# Nanobody swaps against a DUF4128 domain-containing protein

Target, the DUF4128 domain-containing protein from Methylorubrum extorquens: MSVDAAIQAALYEHLKRLTLPTALPLAPEGKSFDAGGKAYLRPAYLPAEASAPHIPFDGDAEHVGLYQISVFWPAGKGIADPLAVADAIRAHFARGTEFRLNGIDLRILREPSTLPAVQEPSWLQIPVRVPWWACVTADA

Starting nanobody, the first baseline, numbered sequentially along the chain: QVQLVESGGGLVRTGGSLRLSCAASGSSLSMDLVKWYRQAPGLQREWIATIFRDGSVRYASSVEGRFTGSRENEETVYLYLNNLEPEDTAVYYCEVGDVDTLESYWGQGTQVTVSS

The structures and binding effects described here are all computed predictions; none has been measured.

## Trial 1: L33H/F52Y

This trial makes two swaps in the baseline. L33, in CDR1, packs against the target's L109 and W133. F52, in CDR2, packs against the same two residues and also R107. Histidine replaces the leucine and tyrosine replaces the phenylalanine, so both swaps bring polar groups to a largely apolar contact.

Predicted affinity is much lower, and the baseline stays as it is. The model gives no reliable placement for the new pair, so there are no new contacts to read. A likely reason is that the added polarity suits L109 and W133 poorly, though the trial cannot say which swap does the harm.

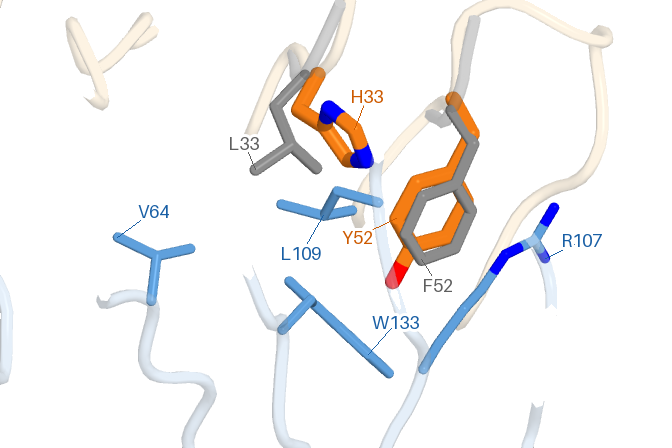
L33H/F52Y laid onto the earlier design's pose, with the old side chains in gray, the new ones in orange and the target's V64, R107, L109 and W133 in blue. The close-ups each come from a single predicted structure, whose polar contacts are dashed; the discussion ignores those that don't recur across predictions.

## Trial 2: R53M

R53 sits in CDR2, between F52 and D54, and makes no lasting contact with the target. The swap to methionine removes a positive charge and leaves a flexible, apolar side chain.

The variant is predicted to bind better, and R53M joins the baseline. M53 has no lasting target contact either, so the contacts do not explain the gain. One possibility is charge: the neighboring D54 pairs with the target's R107, and an arginine beside it may be unwelcome to that positive residue.

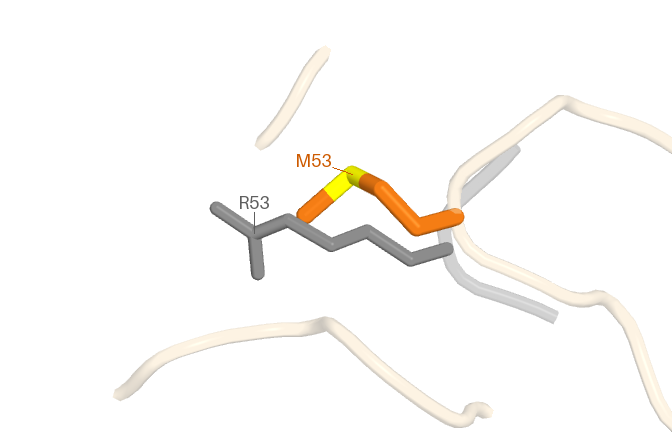
R53M in CDR2, where no target residue is close enough to be drawn.

## Trial 3: D54G

D54, in CDR2, forms a salt bridge with the target's R107. Glycine takes away the whole side chain, and the negative charge with it.

The swap is predicted to destabilize the complex strongly, so the baseline is kept. G54 has no dependable modelled position, but it cannot form a salt bridge in any pose. The loss of a charge partner for R107 is the probable cause.

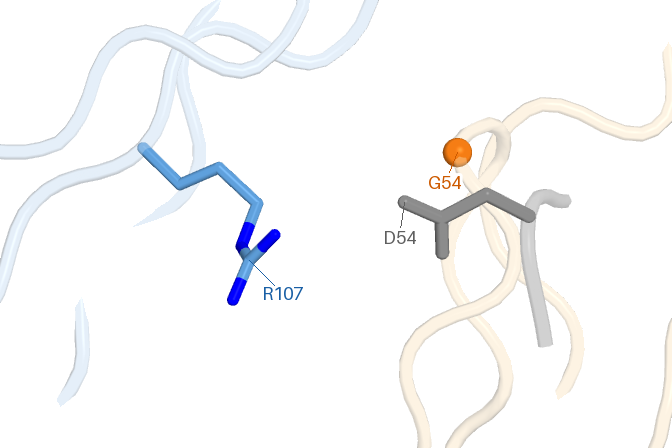
D54G in CDR2, shown with the target's R107.

## Trial 4: L102Y

L102 is in CDR3 and packs against the target's A48, G65 and L66, a small apolar patch. Tyrosine is larger and aromatic, and it carries a hydroxyl group.

The variant ranks far lower in the predictions, and the baseline does not change. Y102 still packs on A48 and gains an H-bond to the backbone of the target's L46, while the binder's W47 gains one to E62. Contact with G65 and L66 is gone. The new H-bonds apparently do not repay that loss, perhaps because the bulky ring fits the patch less well than leucine.

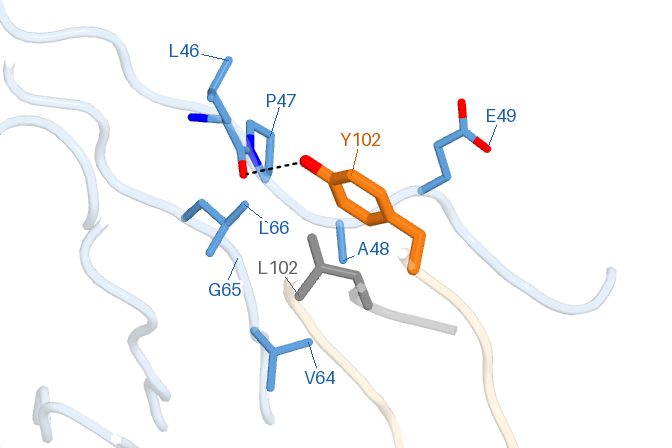
L102Y in CDR3, with the target's L46, P47, A48, E49, V64, G65 and L66.

## Trial 5: S56V/V99F

Here one swap falls in CDR2 and the other in CDR3. S56 makes an H-bond to the target's R107, and V99 packs on L109 and R110. Valine at 56 gives up a polar group; phenylalanine at 99 adds a large aromatic one.

Predicted affinity decreases, and the baseline carries on without either swap. V56 now only packs on R107. F99 reaches V64, L109 and P131, but the binder's L102 loses its packing on A48 and G65. W47 gains an H-bond to E62, and the binder's E95 no longer sits close to that like-charged residue. The lost H-bond to R107 may contribute, but the two swaps cannot be separated here.

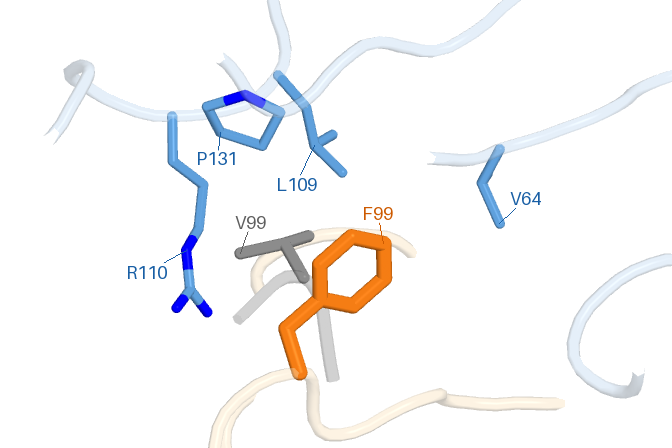
V99F, one of the trial's two swaps, with the target's V64, L109, R110 and P131.

## Trial 6: M31D

M31, in CDR1, has no lasting contact with the target. Aspartate is shorter and brings a negative charge.

The swap is predicted to stabilize the complex, and the baseline now carries M31D as well as R53M. The backbone of D31 makes an H-bond to the target's R110, and M53 now packs on L109. In exchange, L33 gives up its packing on W133 but keeps L109. Placing a negative charge near the positive R110 plausibly helps, alongside the backbone contact.

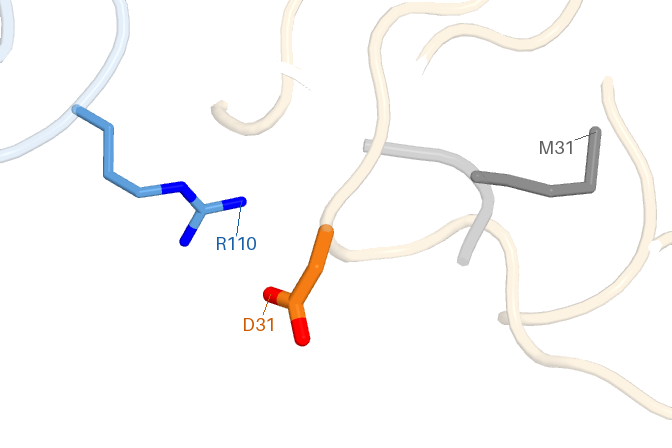
M31D in CDR1 beside the target's R110, with the old binder laid onto the new pose.

## Trial 7: D54F

The residue swapped is D54 in CDR2, which holds the salt bridge with the target's R107. Phenylalanine exchanges the charge for a large aromatic ring.

Predicted affinity is much lower, and the baseline remains in place. The whole pose shifts: F54 packs on the target's G96, K35 and Y37 lose their contacts with E62, and W47 trades D60 for D58. R58 picks up packing on C135. An apolar ring cannot balance the charge of R107, which probably helps to unsettle the original arrangement.

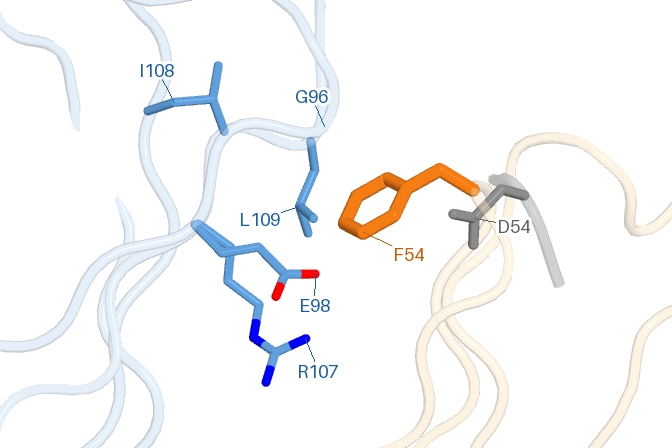
D54F in CDR2, with the target's G96, E98, R107, I108 and L109.

## Trial 8: L102M

L102 in CDR3 packs on the target's A48, G65 and L66. Methionine is also apolar, but longer and more flexible.

Predicted affinity is essentially unchanged, so the baseline keeps its leucine. M102 holds all three contacts and extends to V64 and P131. The similar apolar character of the two side chains probably accounts for the even result, and the additional reach brings no predicted benefit.

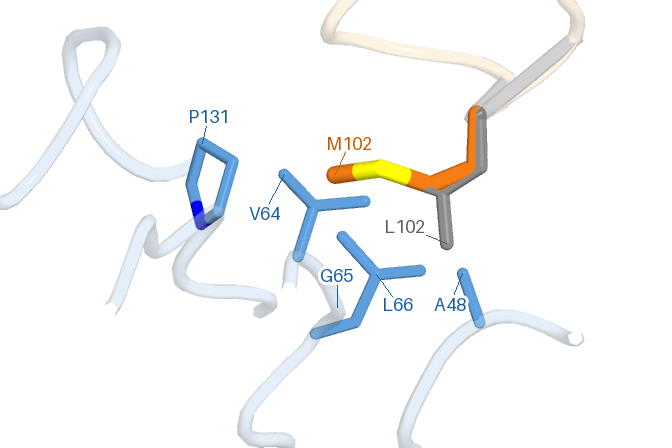
L102M in CDR3, with the target's A48, V64, G65, L66 and P131.

## Trial 9: D31P

D31 is the CDR1 residue whose backbone makes an H-bond to the target's R110. Proline removes the negative charge and has a more restricted backbone.

The variant is predicted to bind worse, and D31 stays in the baseline. P31 has no lasting contact with the target, and M53 loses its packing on L109. Both the charge and the backbone H-bond disappear together, so either loss could underlie the result.

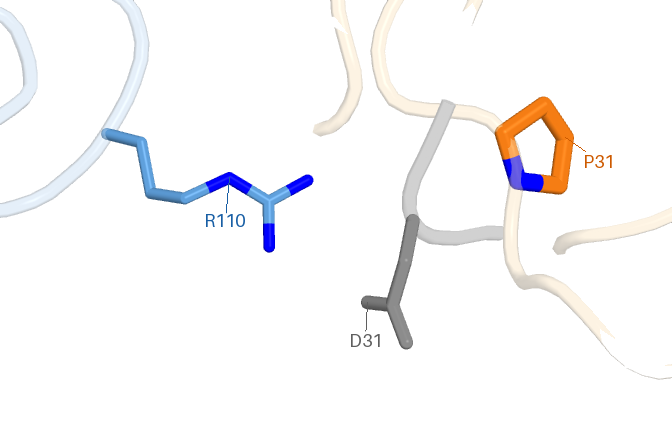
D31P in CDR1, with the target's R110.

## Trial 10: D54F/V99P

Two loops change in this trial. D54 in CDR2 forms the salt bridge with the target's R107, and V99 in CDR3 packs on L109 and R110. The swaps put an aromatic ring at 54 and a rigid proline at 99.

The pair ranks lower in the predictions, leaving the baseline untouched. The pose shifts, with F54 packing on the target's R95 and G96. P99 keeps both contacts of V99, and D31 and D98 form salt bridges with R95 and R110. Against this, K35 and Y37 lose E62, W47 loses D60, and R58 comes close to the like-charged R107. The missing negative charge at 54 is a likely part of the problem; the separate effect of V99P remains unknown.

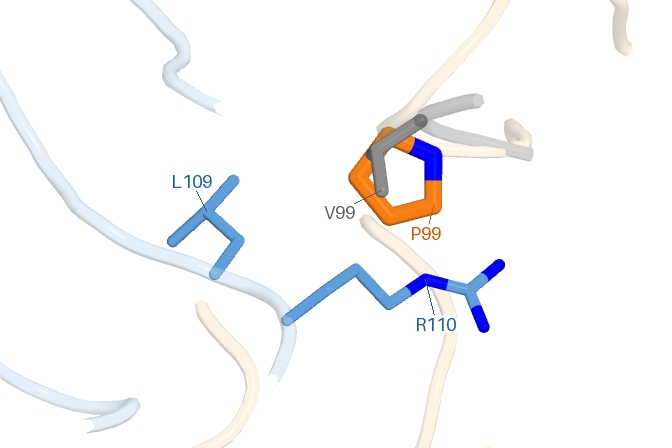
V99P, one of the trial's two swaps, with the target's L109 and R110 and the old binder laid onto the new pose.

## Trial 11: L102S

The swap replaces L102 in CDR3, which packs on the target's A48, G65 and L66, with serine. The new side chain is small and polar.

Predicted affinity decreases, and the baseline retains L102. S102 only comes near A48, E49 and S51, without real packing. Elsewhere, M53 gains packing on R110 while V99 loses it. Serine probably offers too little apolar surface to replace leucine on this patch.

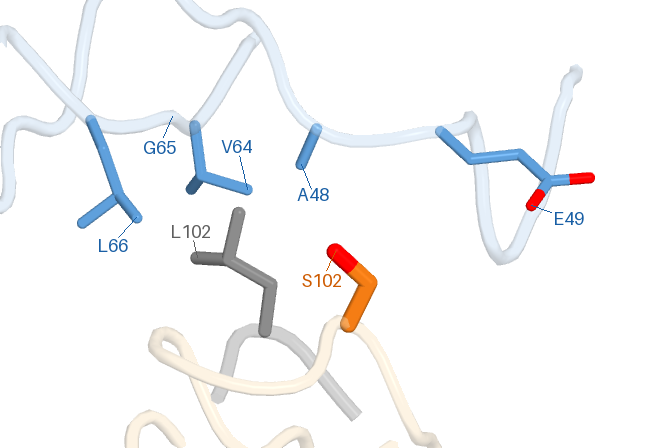
L102S in CDR3, with the target's A48, E49, V64, G65 and L66.

## Trial 12: S56D/L102P

S56 in CDR2 makes an H-bond to the target's R107, while L102 in CDR3 packs on A48, G65 and L66. Aspartate brings a negative charge to the first position, and proline brings a compact, rigid side chain to the second.

The double swap is predicted to destabilize the complex, so neither change is carried forward. D56 does form a salt bridge with R107, but it also lies close to the target's like-charged E98. P102 has no lasting target contact. R58 switches its salt bridge from D105 to E98 and approaches R107, while D98 gains a salt bridge with R110 and V99 loses its packing there. The emptied patch around L66 may matter, but the trial does not isolate it.

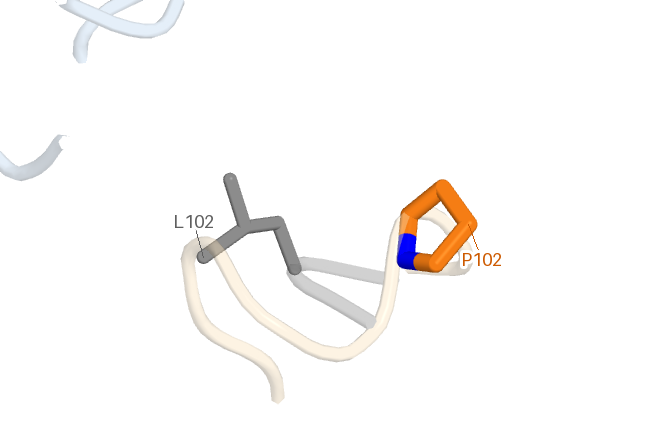
L102P, one of the trial's two swaps, with the old binder laid onto the new pose and no target residue close enough to be drawn.

## Trial 13: L33M

In the current baseline, L33 in CDR1 packs on the target's L109. Methionine keeps the apolar character but is longer and unbranched.

Predicted affinity is lower, and the leucine stays in the baseline. M33 still packs on L109 and adds W133, so the listed contacts do not explain the drop. A difference in shape or flexibility is possible, but the model does not show it directly.

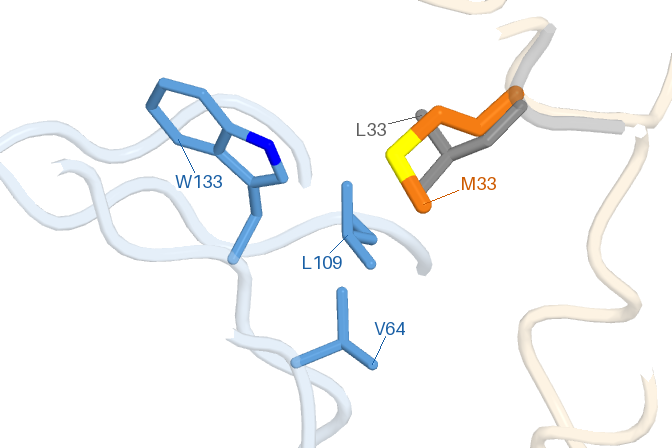
L33M in CDR1, with the target's V64, L109 and W133.

## Trial 14: S56Y

S56 is the CDR2 residue with an H-bond to the target's R107. Tyrosine also has a hydroxyl group, but carries it on a large aromatic ring.

The variant is predicted to bind worse, and the baseline holds. Y56 packs on R107 without the H-bond. The likely reason is that packing alone does not make up for the lost polar contact.

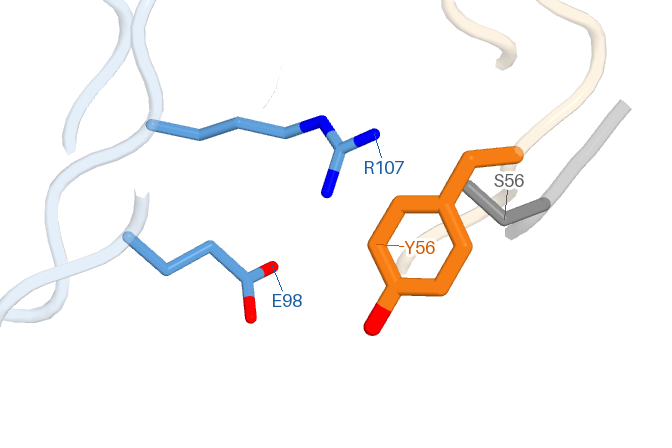
S56Y in CDR2, with the target's E98 and R107.

## Trial 15: D32E/V99P

D32 in CDR1 has no lasting target contact, and V99 in CDR3 packs on the target's L109 and R110. Glutamate keeps the negative charge at 32 on a longer side chain, and proline makes position 99 more rigid.

Predicted affinity is higher, and both swaps enter the baseline. E32 makes only marginal contact with R110, P99 keeps the packing of V99, and the neighboring D98 gains a salt bridge with R110. More negative charge close to R110 is a plausible source of the gain, but neither swap can be credited alone.

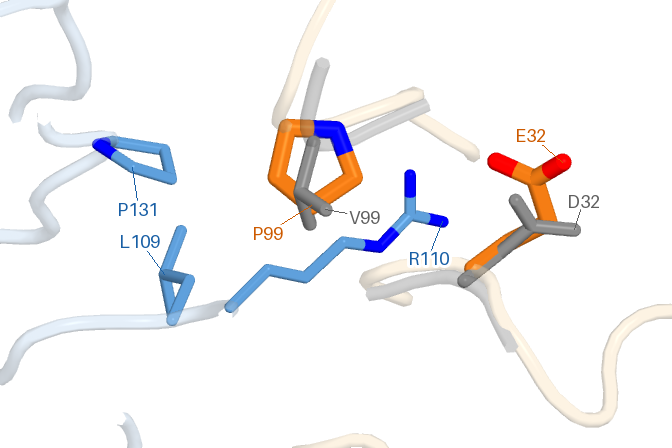
D32E/V99P in CDR1 and CDR3, with the target's L109, R110 and P131.

## Trial 16: L33M

L33, in CDR1, still packs on the target's L109 in the updated baseline. The swap is to methionine, now alongside E32 and P99.

The variant ranks far lower in the predictions, and the baseline is unaltered. M33 packs on both L109 and W133, but the binder's T50 loses its H-bond to W133. That lost H-bond may be part of the cost, although it does not clearly account for so large a drop.

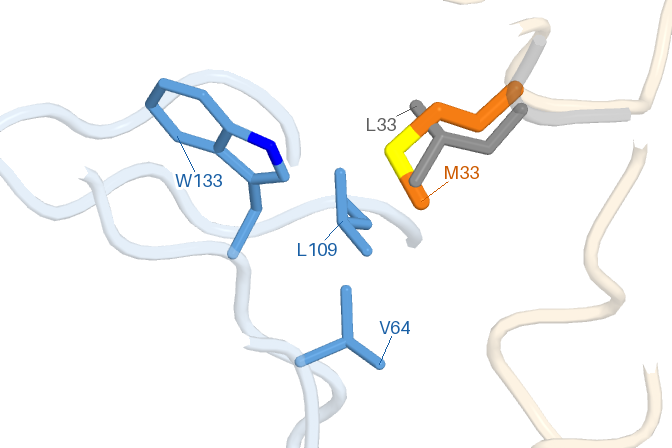
L33M in the updated baseline, with the target's V64, L109 and W133.

## Trial 17: L102T

L102 in CDR3 packs on the target's A48, G65 and L66. Threonine is smaller and carries a hydroxyl group.

The swap is predicted to bind worse, and L102 remains. T102 has no lasting target contact. P99 moves onto V64 and G65 and loses R110, while M53 exchanges L109 for R110. The shorter, more polar side chain probably cannot hold the apolar patch as leucine does.

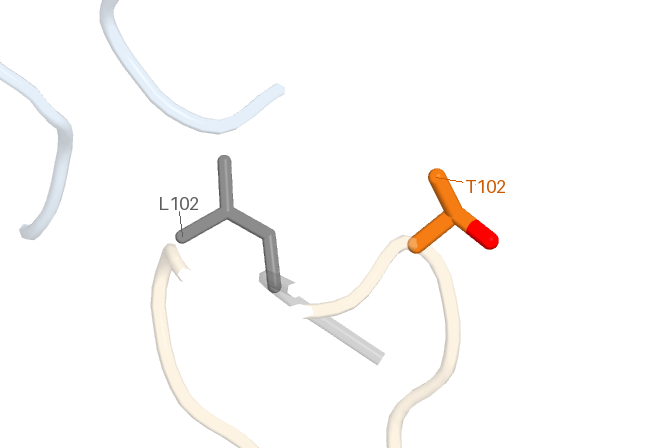
L102T in CDR3, with the old binder laid onto the new pose and no target residue close enough to be drawn.

## Trial 18: T50L

T50 in CDR2 makes H-bonds to the target's E62 and W133 and packs on W133. Leucine is of moderate size too, but fully apolar.

Predicted affinity decreases sharply, so the baseline stands. L50 still packs on W133, but both H-bonds are lost, and W47 no longer packs on W133 or C135. An H-bond from the binder's E95 to S51 is the only gain. Leucine's inability to form side-chain H-bonds is the likely reason.

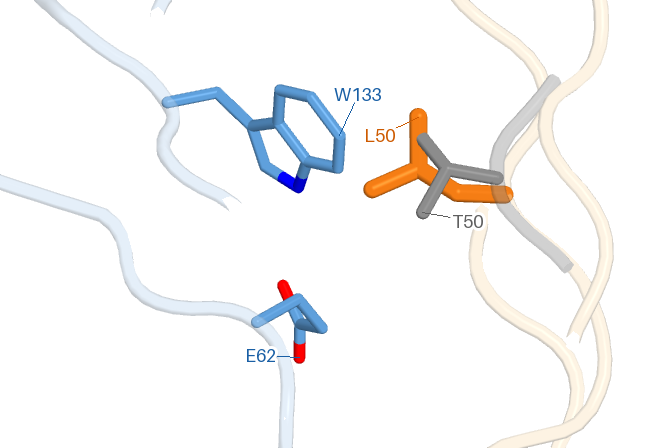
T50L in CDR2, with the target's E62 and W133.

## The final design

The best design overall is the one from trial 15. It differs from the start by R53M, M31D, D32E and V99P, and its predicted affinity is far higher.

Final nanobody: QVQLVESGGGLVRTGGSLRLSCAASGSSLSDELVKWYRQAPGLQREWIATIFMDGSVRYASSVEGRFTGSRENEETVYLYLNNLEPEDTAVYYCEVGDPDTLESYWGQGTQVTVSS

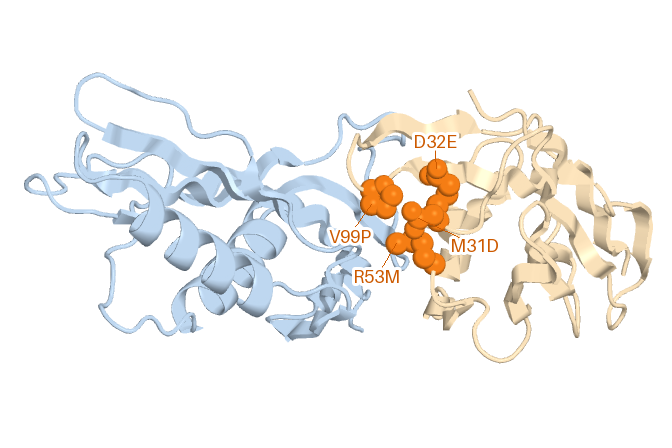
The whole final complex, with the target in pale blue, the binder in pale orange and the side chains that differ from the start as orange spheres.

## What this target wants from a binder

The predictions favor a negative charge at D54, facing the target's R107. Every trial without it does worse, whether glycine or phenylalanine takes its place. S56 supports the same arginine through an H-bond, and tyrosine alone is a poor substitute. Valine and aspartate also accompany losses there, but only in double swaps.

Around R110, the predictions favor acidic residues. D31 does better than methionine or proline, and D98 adds a salt bridge in the final design. E32 and P99 arrive together, so their separate value is open.

At 102, the patch formed by A48, G65 and L66 favors a flexible, apolar side chain. Leucine and methionine are about equal, while tyrosine, serine and threonine all do worse; proline also loses, though alongside S56D. At 33, leucine is preferred to methionine in both baselines, for reasons the contacts leave unclear. Histidine there is tested only together with F52Y.

T50 should keep its H-bonds to E62 and W133, since apolar packing alone is predicted to be a poor replacement. Methionine at 53 is favored over arginine and packs on L109 in the final model. K35, Y37, W47 and R58 also make modelled contacts with the target, but no trial changes them, so their importance is inferred from the pose alone.

The main things to avoid are losing the charge at 54, putting polar or bulky aromatic groups at 102, and judging a swap by its number of contacts: several variants gain new ones and are still predicted to bind worse.